How can a nanobody grip a surface where oily side chains lie among charged and polar ones? Covering nonpolar groups is generally favorable, but a polar group stripped of its water needs a new partner. This is the problem posed by the helices, strands and loops of a site on the target, a JAB domain-containing protein from Bacteria candidate phyla.

Target sequence: MIVTPEERRAIEQQAVAEYPYEACGVIMTRGRERRLLRCRNAQNELHARDPHRFPRDGRTAYRIDDADRLRMIRLEQDGWSVAVIYHSHVDAGAYFSATDRQQALLQGEPLYPDVTYLVVSVVDRRVAGAAAFRWDPAARDFVPVPLGEPWAGPPAPPAPVERPGERR

Starting nanobody (VHH): QVQLAESGGGLVQPGGSLRLSCSASGGIVDFLGMGWYRQAPGKQRELVASIMRGKTDITNYADSVKGRFTISRDNVEKRVYLEMNNLKPEDTAVYYCNAFIYLADYWGQGTQVTVSS

The predicted pose of the binder on its target:
């Protein structure tokens, strides 16, 4: 099980509430214990402060802020591990974009080989779907993994839609 | 606020050695991965070496430095080092420390390494 029903509801609420900006966060585990950390997306501040380094704003990119990352570090020191990293796509499908892939790799090696990436699609302020992805060492790429029941009503778009800022 | 600081740069003769060090302030002491990049005048920034935390650490090197440079991590002092041996004039550059944790990277201000006779 990638997310519990309670975690799904909280993630959906966050993603809708933060529209038209990307929501982000993590699910951490310790044994059978689970903890959802809904994180602040610092991308708008970074874009405003340094648009050369951060050319996209929070509509097409996310960055978990430093305070939330410090919380995650302290939890790891207390035996927690990151199991799920999630973010939302705004007015786009639930696919693993080229930018998402680039952020998950360092020189072609996965930064988090055991983590599940969850992408939640929010279109017109409503959750339109979700997809999960994991690193497959044999394929040397991220592959979709089953989420169970669909996160929103349908339909099933035939292919992912690229967000406007991702080709820059 | 997390900040990285490089040290150990300087002027050295060809064939000489330097050790670069990178430390962090602002509360983060364990990074998932760290690396060294360099940029010579008029050139693009390029990866020199990286080290990723795992059950055993995973290191990678640019072809131009393999066998001459060694990246290492000191878990007691919470530092990352780049040992640079048999330095050549083409190693002249500003060297930047880079660190990764939780889908974000951090960069230092850079330290100059100059290799000249």
């Amino acid at each position: 099980m990638i997310v519990t029903p309670e975690e799904r509801r909280a993630i959906e609420q966050q993603a809708v509430a933060e529209y038209p900006y990307e929501a982000c966060g993590v699910i951490m585990t310790r044994g059978r214990e689970r903890r959802l950390l809904r994180c602040r997306n610092a991308q708008n501040e970074l874009h405003a402060r340094d648009p050369h380094r951060f050319p996209r704003d929070g509509r097409t990119a996310y960055r978990i802020d430093d305070a939330d990352r410090l919380r995650m570090i302290r939890l790891e020191q207390d035996g927690w591990s990151v199991a799920v990293i999630y973010h939302s796509h705004v007015d786009a499908g639930a696919y693993f974009s080229a930018t998402d892939r680039q952020q998950a790799l360092l020189q072609g090696e996965p930064l988090y080989p055991d983590v599940t990436y969850l992408v939640v699609s929010v279109v017109d302020r409503r959750v339109a779907g979700a997809a999960a992805f994991r690193w497959d060492p044999a394929a040397r790429d991220f592959v979709p993994v089953p989420l169970g029941e669909p996160w929103a009503g349908p339909p099933a778009p035939p292919a992912p839609v690229e967000r406007p800022g991702e080709r820059r | 606020q997390v900040q990285l600081a490089e040290s150990g740069g300087g002027l050295v003769q060809p064939g000489g050695s330097l050790r670069l060090s990178c430390s962090a302030s602002g509360g983060i002491v364990d990074f998932l991965g760290m690396g060294w990049y360099r940029q010579a005048p008029g050139k693009q920034r390029e990866l020199v070496a990286s080290i990723m935390r795992g059950k055993t650490d995973i290191t990678n090197y640019a072809d131009s430095v393999k066998g001459r440079f060694t990246i290492s991590r000191d878990n007691v002092e919470k530092r990352v080092y780049l040992e640079m041996n048999n330095l050549k004039p083409e190693d002249t550059a500003v060297y930047y420390c880079n660190a990764f944790i939780y889908l974000a990277d951090y960069w230092g201000q850079g330290t100059q390494v100059t290799v000249s006779s």

All structures here are predictions, and every effect on binding comes from scoring their interfaces, not from measurement. Residues are numbered sequentially along each chain, not by an antibody scheme. Each round alters the parent, the best design so far. The first parent has no reliably predicted position on the target.

## Round 1: positions 53 and 106

What does R53F + Y106G do? The variant is inferior by the score and is dropped. CDR2 trades a positive charge for an aromatic ring, while CDR3 loses a ring. Neither design can be placed with confidence, so contacts cannot explain the result.

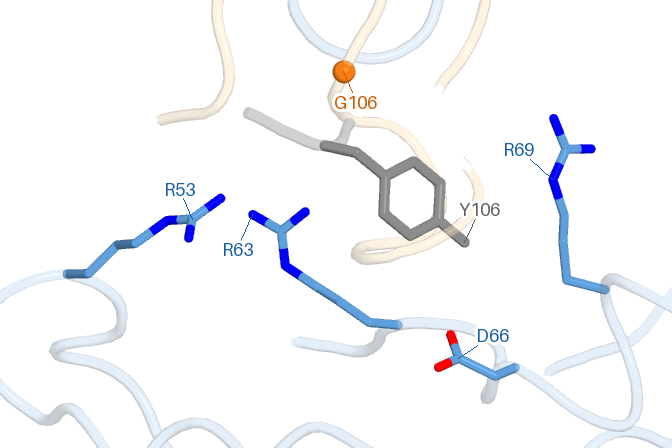
Y106G near target R53, R63, D66 and R69, with the old side chain gray, the new one orange and target residues blue. These views use one predicted model apiece and draw its polar contacts as dashes; some don't hold up in repeat predictions, and the text doesn't count them.

## Round 2: position 53

How does R53I fare alone? It is expected to reduce affinity, and the starting design stays. A branched hydrocarbon replaces the CDR2 arginine, but the binding position remains uncertain and offers no structural explanation.

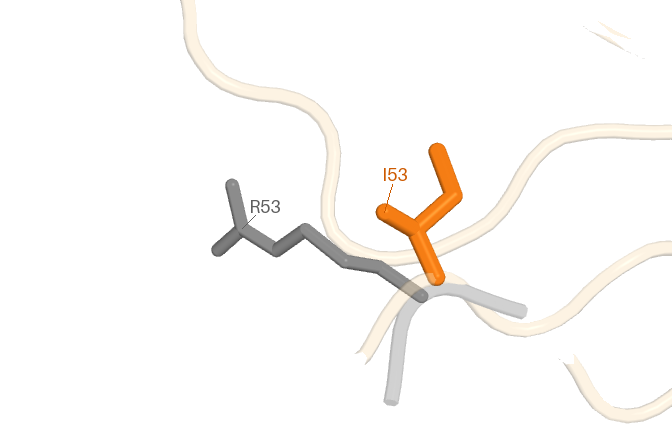
R53I, with the old binder laid onto the new pose and no target residue close enough to draw.

## Round 3: position 100

What follows from F100N in CDR3? The design is far superior by the score and becomes the parent. The nanobody now takes a well-defined position, with its N100 against target L111. That contact hardly explains so large a gain. Possibly the smaller, polar side chain lets CDR3 settle in a way the phenyl ring hinders.

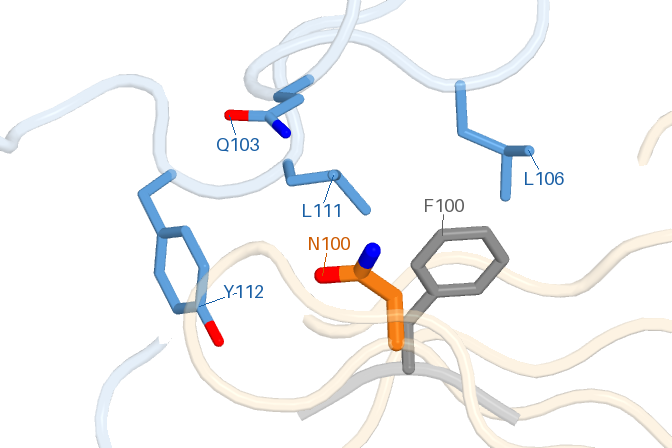
F100N among target Q103, L106, L111 and Y112.

## Round 4: positions 50 and 53

How does CDR2 respond to S50P + R53S? Affinity is expected to fall, so the parent stays. Binder position 50 only grazes target L106 with either residue. Binder R53, however, forms a salt bridge with target E76 and rests on Y112, whereas serine merely brushes L111. Losing the charge pair is a likely cost, despite a new backbone hydrogen bond between binder N100 and target Y112, though the proline may also contribute.

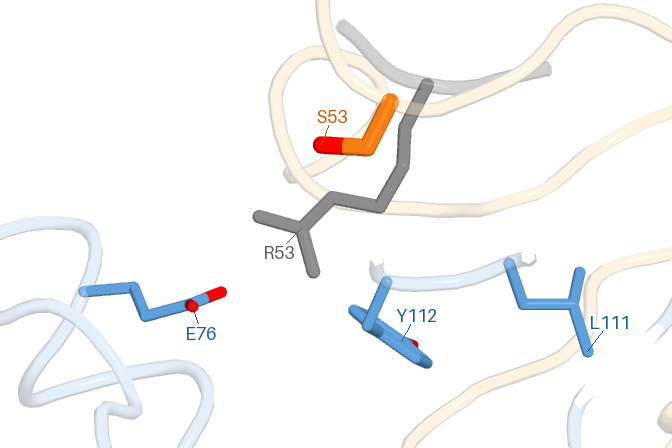
R53S with target E76, L111 and Y112.

## Round 5: positions 101 and 103

What happens with I101D + L103Y in CDR3? The pair is expected to reduce affinity sharply and is discarded. In the parent, I101 lies against target I73 and makes a backbone hydrogen bond to R69, while binder L103 meets target I85 and Y112. The variant has no dependable placement. Both changes bring polar groups to largely nonpolar contacts, so either could be responsible.

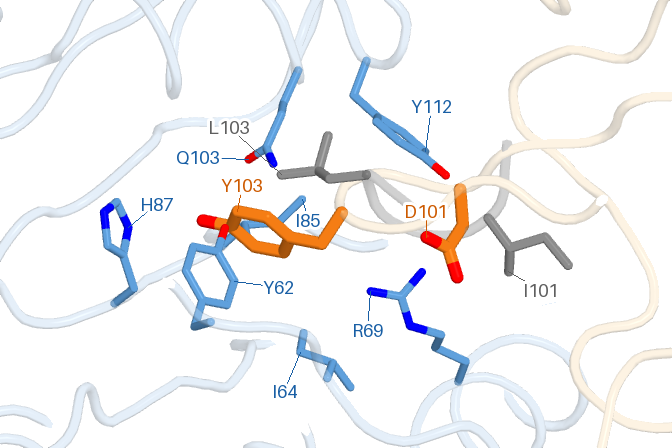
I101D + L103Y laid onto the parent's pose, near target Y62, R69, I85, Q103 and Y112.

## Round 6: positions 33 and 103

Where does G33A + L103F lead? It is expected to enhance affinity, and both changes are carried forward. Binder F103 keeps the leucine's contacts with target I85 and Y112 and also reaches target Q103, A104, L111 and Y117. In CDR1, A33 lightly touches target L106 and L111, where glycine has no steady contact. Target R69 gains a hydrogen bond from binder Y106 and loses a backbone one with Y102. Fuller filling of a mostly nonpolar pocket plausibly explains the gain, although the two changes are not tested separately.

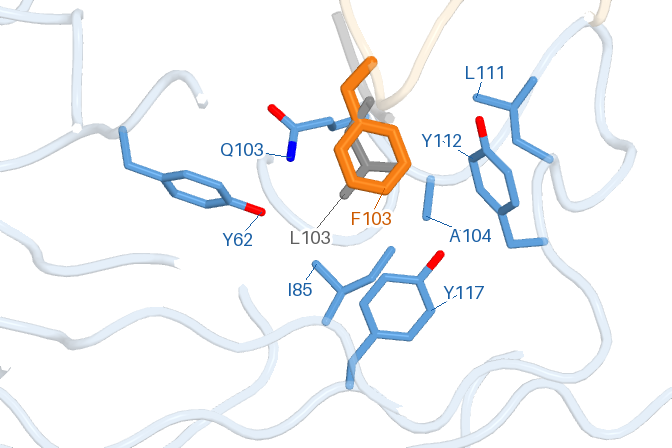
L103F among target Y62, I85, Q103, A104, L111, Y112 and Y117.

## Round 7: position 104

What is the effect of A104W in CDR3? By the score it is inferior, and alanine stays. The binder's alanine sits against target R69. Tryptophan keeps that contact and adds target L46, F54 and R63, while binder F103 gains a backbone hydrogen bond to R63. These contacts do not explain the decline, but they show that touching more of the target need not improve a design.

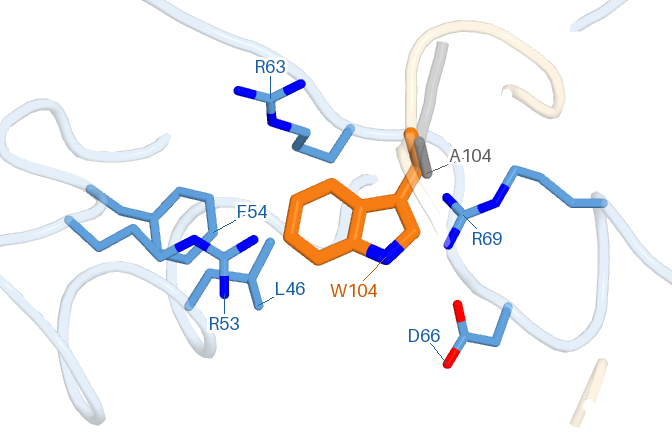
A104W with target L46, R53, F54, R63, D66 and R69.

## Round 8: positions 52 and 106

How does M52A + Y106W compare with the parent? It is far inferior by the score and is set aside. M52 in CDR2 lies across target L106, E109 and L111, a loop that alanine only skims. Y106 in CDR3 hydrogen-bonds to target D66 and R69, which tryptophan scarcely touches. Binder Y102 also loses target I73, and F103 loses L111. New contacts from binder N60 to target E109 and from N100 to Y112 apparently cannot offset the loosening of two separate patches.

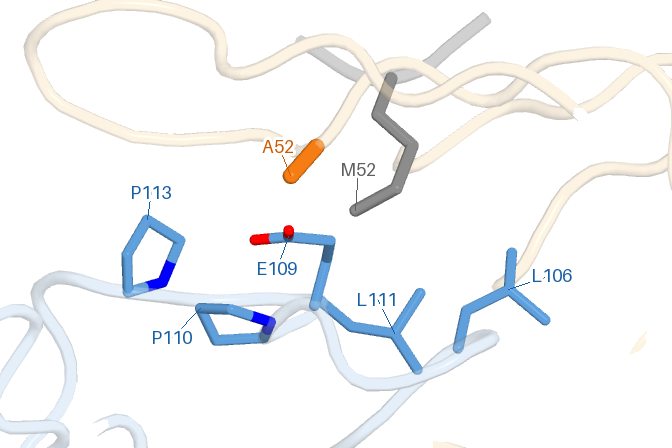
M52A beside target L106, E109, P110, L111 and P113.

## Round 9: positions 100 and 102

What comes of N100W + Y102W in CDR3? A large reduction in affinity is expected, and neither change is kept. Binder W100 retains target L111 and adds L106. Binder W102 preserves the tyrosine's hydrogen bonds to target E76 and Y112 but loses I73 and I85. Other contacts form, yet binder F31 leaves target E76 and Q77, and I101 loses its backbone bond to R69. The added bulk may shift the nanobody against this target helix.

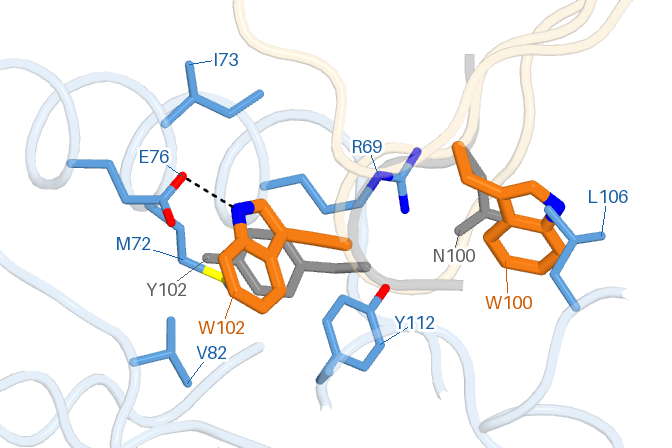
N100W + Y102W with target R69, M72, I73, E76, V82, L106 and Y112.

## Round 10: positions 101 and 103

What does I101T + F103H bring? The result is far inferior by the score, leaving the parent in place. Binder I101 normally rests on target R69 and I73, and F103 occupies the pocket around target I85, Y112 and Y117. With threonine and histidine, the complex is no longer modelled reliably. As in round 5, this suggests that at least one of these positions needs a nonpolar side chain.

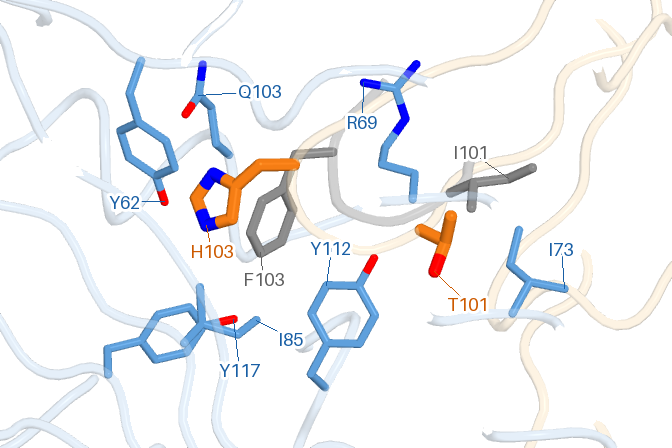
I101T + F103H with target Y62, R69, I73, I85, Q103, Y112 and Y117.

## Round 11: positions 28 and 53

How does the design take I28T + R53I? Predicted affinity is greatly reduced, and the pair is dropped. In the parent, I28 of CDR1 touches target I73, and R53 of CDR2 pairs with target E76. The variant's position is uncertain. Isoleucine cannot form the salt bridge, which fits round 4, but the more polar T28 may share the blame.

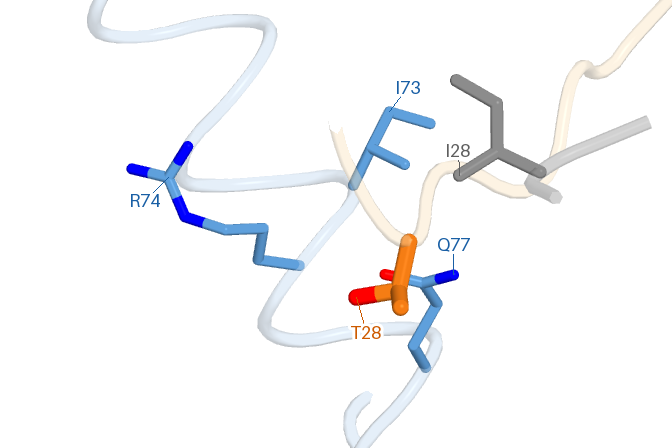
I28T laid onto the parent's pose, near target I73, R74 and Q77.

## Round 12: positions 32 and 55

What results from L32A + K55L? This design is superior by the score and becomes the parent. L32 in CDR1 only brushes target I73, and alanine has no lasting contact. Neither lysine nor leucine at CDR2 position 55 steadily touches the target. Elsewhere, binder G27 gains a backbone hydrogen bond to target Q77, while binder I28 and Y102 lose I73 and N100 loses L111. The contacts give no clear reason for the gain, which may be indirect.

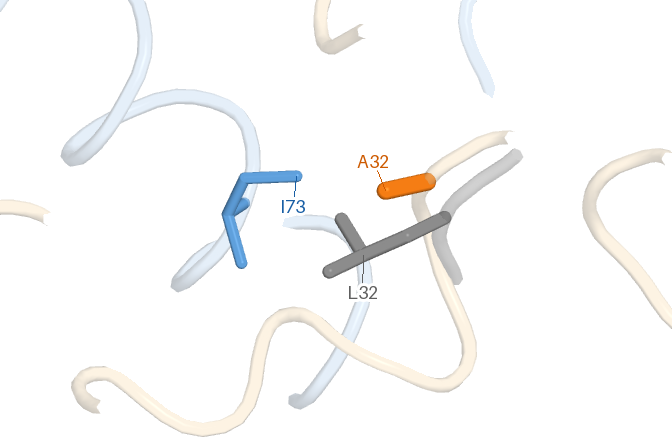
L32A near target I73.

## Round 13: positions 50 and 102

How does S50D + Y102N perform? It is expected to reduce affinity greatly and is not retained. Binder Y102 nestles against target R69, M72, V82 and Y112, with a hydrogen bond to E76 and a backbone one to Y112. Binder S50 just reaches target L106 and Q107. The variant lacks a trustworthy placement. Losing the well-connected ring is the likelier cause, although the new charge at position 50 cannot be excluded.

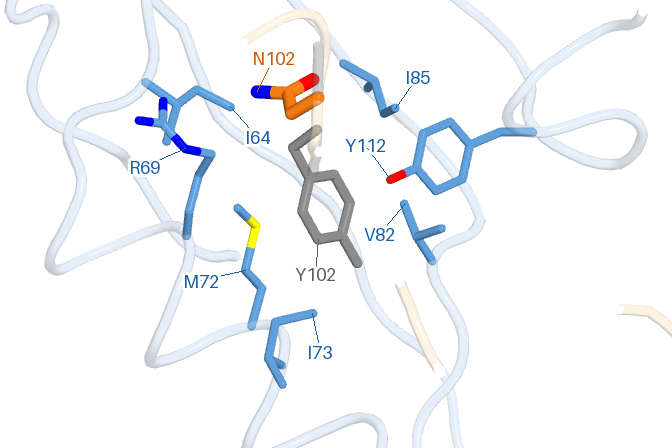
Y102N laid onto the parent's pose, among target R69, M72, I73, V82, I85 and Y112.

## Round 14: positions 26 and 106

What does G26D + Y106V do to the design? It is about level by the score, so the parent stays. D26 in CDR1 keeps the backbone hydrogen bond to target Q77 and adds contact with L70. Valine in CDR3 gives up the tyrosine's bonds to target D66 and R69. Binder I28 and N100 regain target I73 and L111 respectively, while I101 loses R69. Gains may cancel losses, or the tyrosine's bonds may matter little.

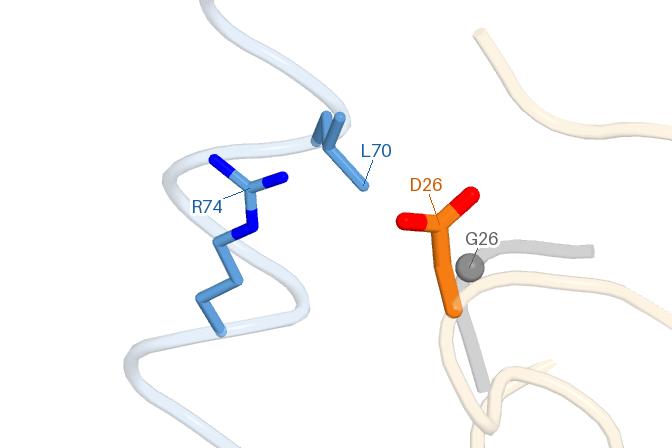
G26D near target L70 and R74.

## Round 15: positions 31 and 104

What is the outcome of F31P + A104G? By the score it is far inferior, and the parent stands. F31 in CDR1 covers target E76 and Q77, whereas proline makes no steady contact. Binder A104 meets target R63 and R69, but glycine only grazes R69. Although binder V29 and A32 find new contacts, G26 loses its bond to target Q77, and binder R53 loses both E76 and Y112. Proline restricts a backbone and glycine loosens it, so altered loop shapes could explain these widespread losses.

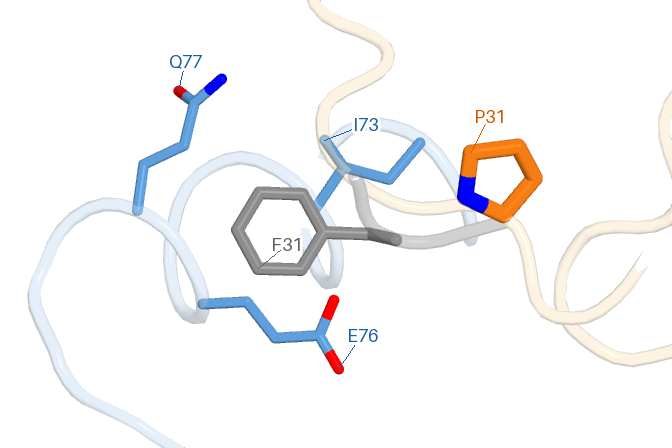
F31P with target I73, E76 and Q77.

## What the target wants

The best design is the one from round 12, far superior to the start by the score and confidently modelled. It carries L32A + G33A + K55L + F100N + L103F.

Final sequence: QVQLAESGGGLVQPGGSLRLSCSASGGIVDFAAMGWYRQAPGKQRELVASIMRGLTDITNYADSVKGRFTISRDNVEKRVYLEMNNLKPEDTAVYYCNANIYFADYWGQGTQVTVSS

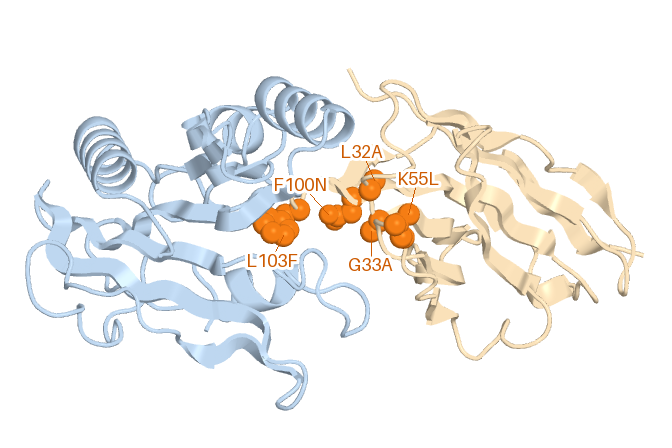
The final complex, with the target pale blue, the binder pale orange and side chains that differ from the start as orange spheres.

The predictions favor an interface centered on CDR3. Nonpolar I101 lies against target R69 and I73, Y102 combines ring packing with a hydrogen bond to target E76, and F103 fills the pocket lined by target I85, L111, Y112 and Y117. Beside them, the binder does better with asparagine than phenylalanine at 100, and with alanine than tryptophan at 104.

Around this core, the favored binder keeps positive R53 for target E76, long nonpolar M52 for the target's L106 to L111 loop, and aromatic F31 over target E76 and Q77. Its G26 and G27 make backbone bonds to target Q77, while its Y106 appears replaceable in at least one setting.

The predictions argue against polar replacements at binder positions 101 and 103 together, tryptophans at 100 and 102 together, and removing the arginine at 53. Designs that shrink residue 31, 52 or 102 also fare poorly, though each of those results comes from paired changes and cannot be pinned on one residue.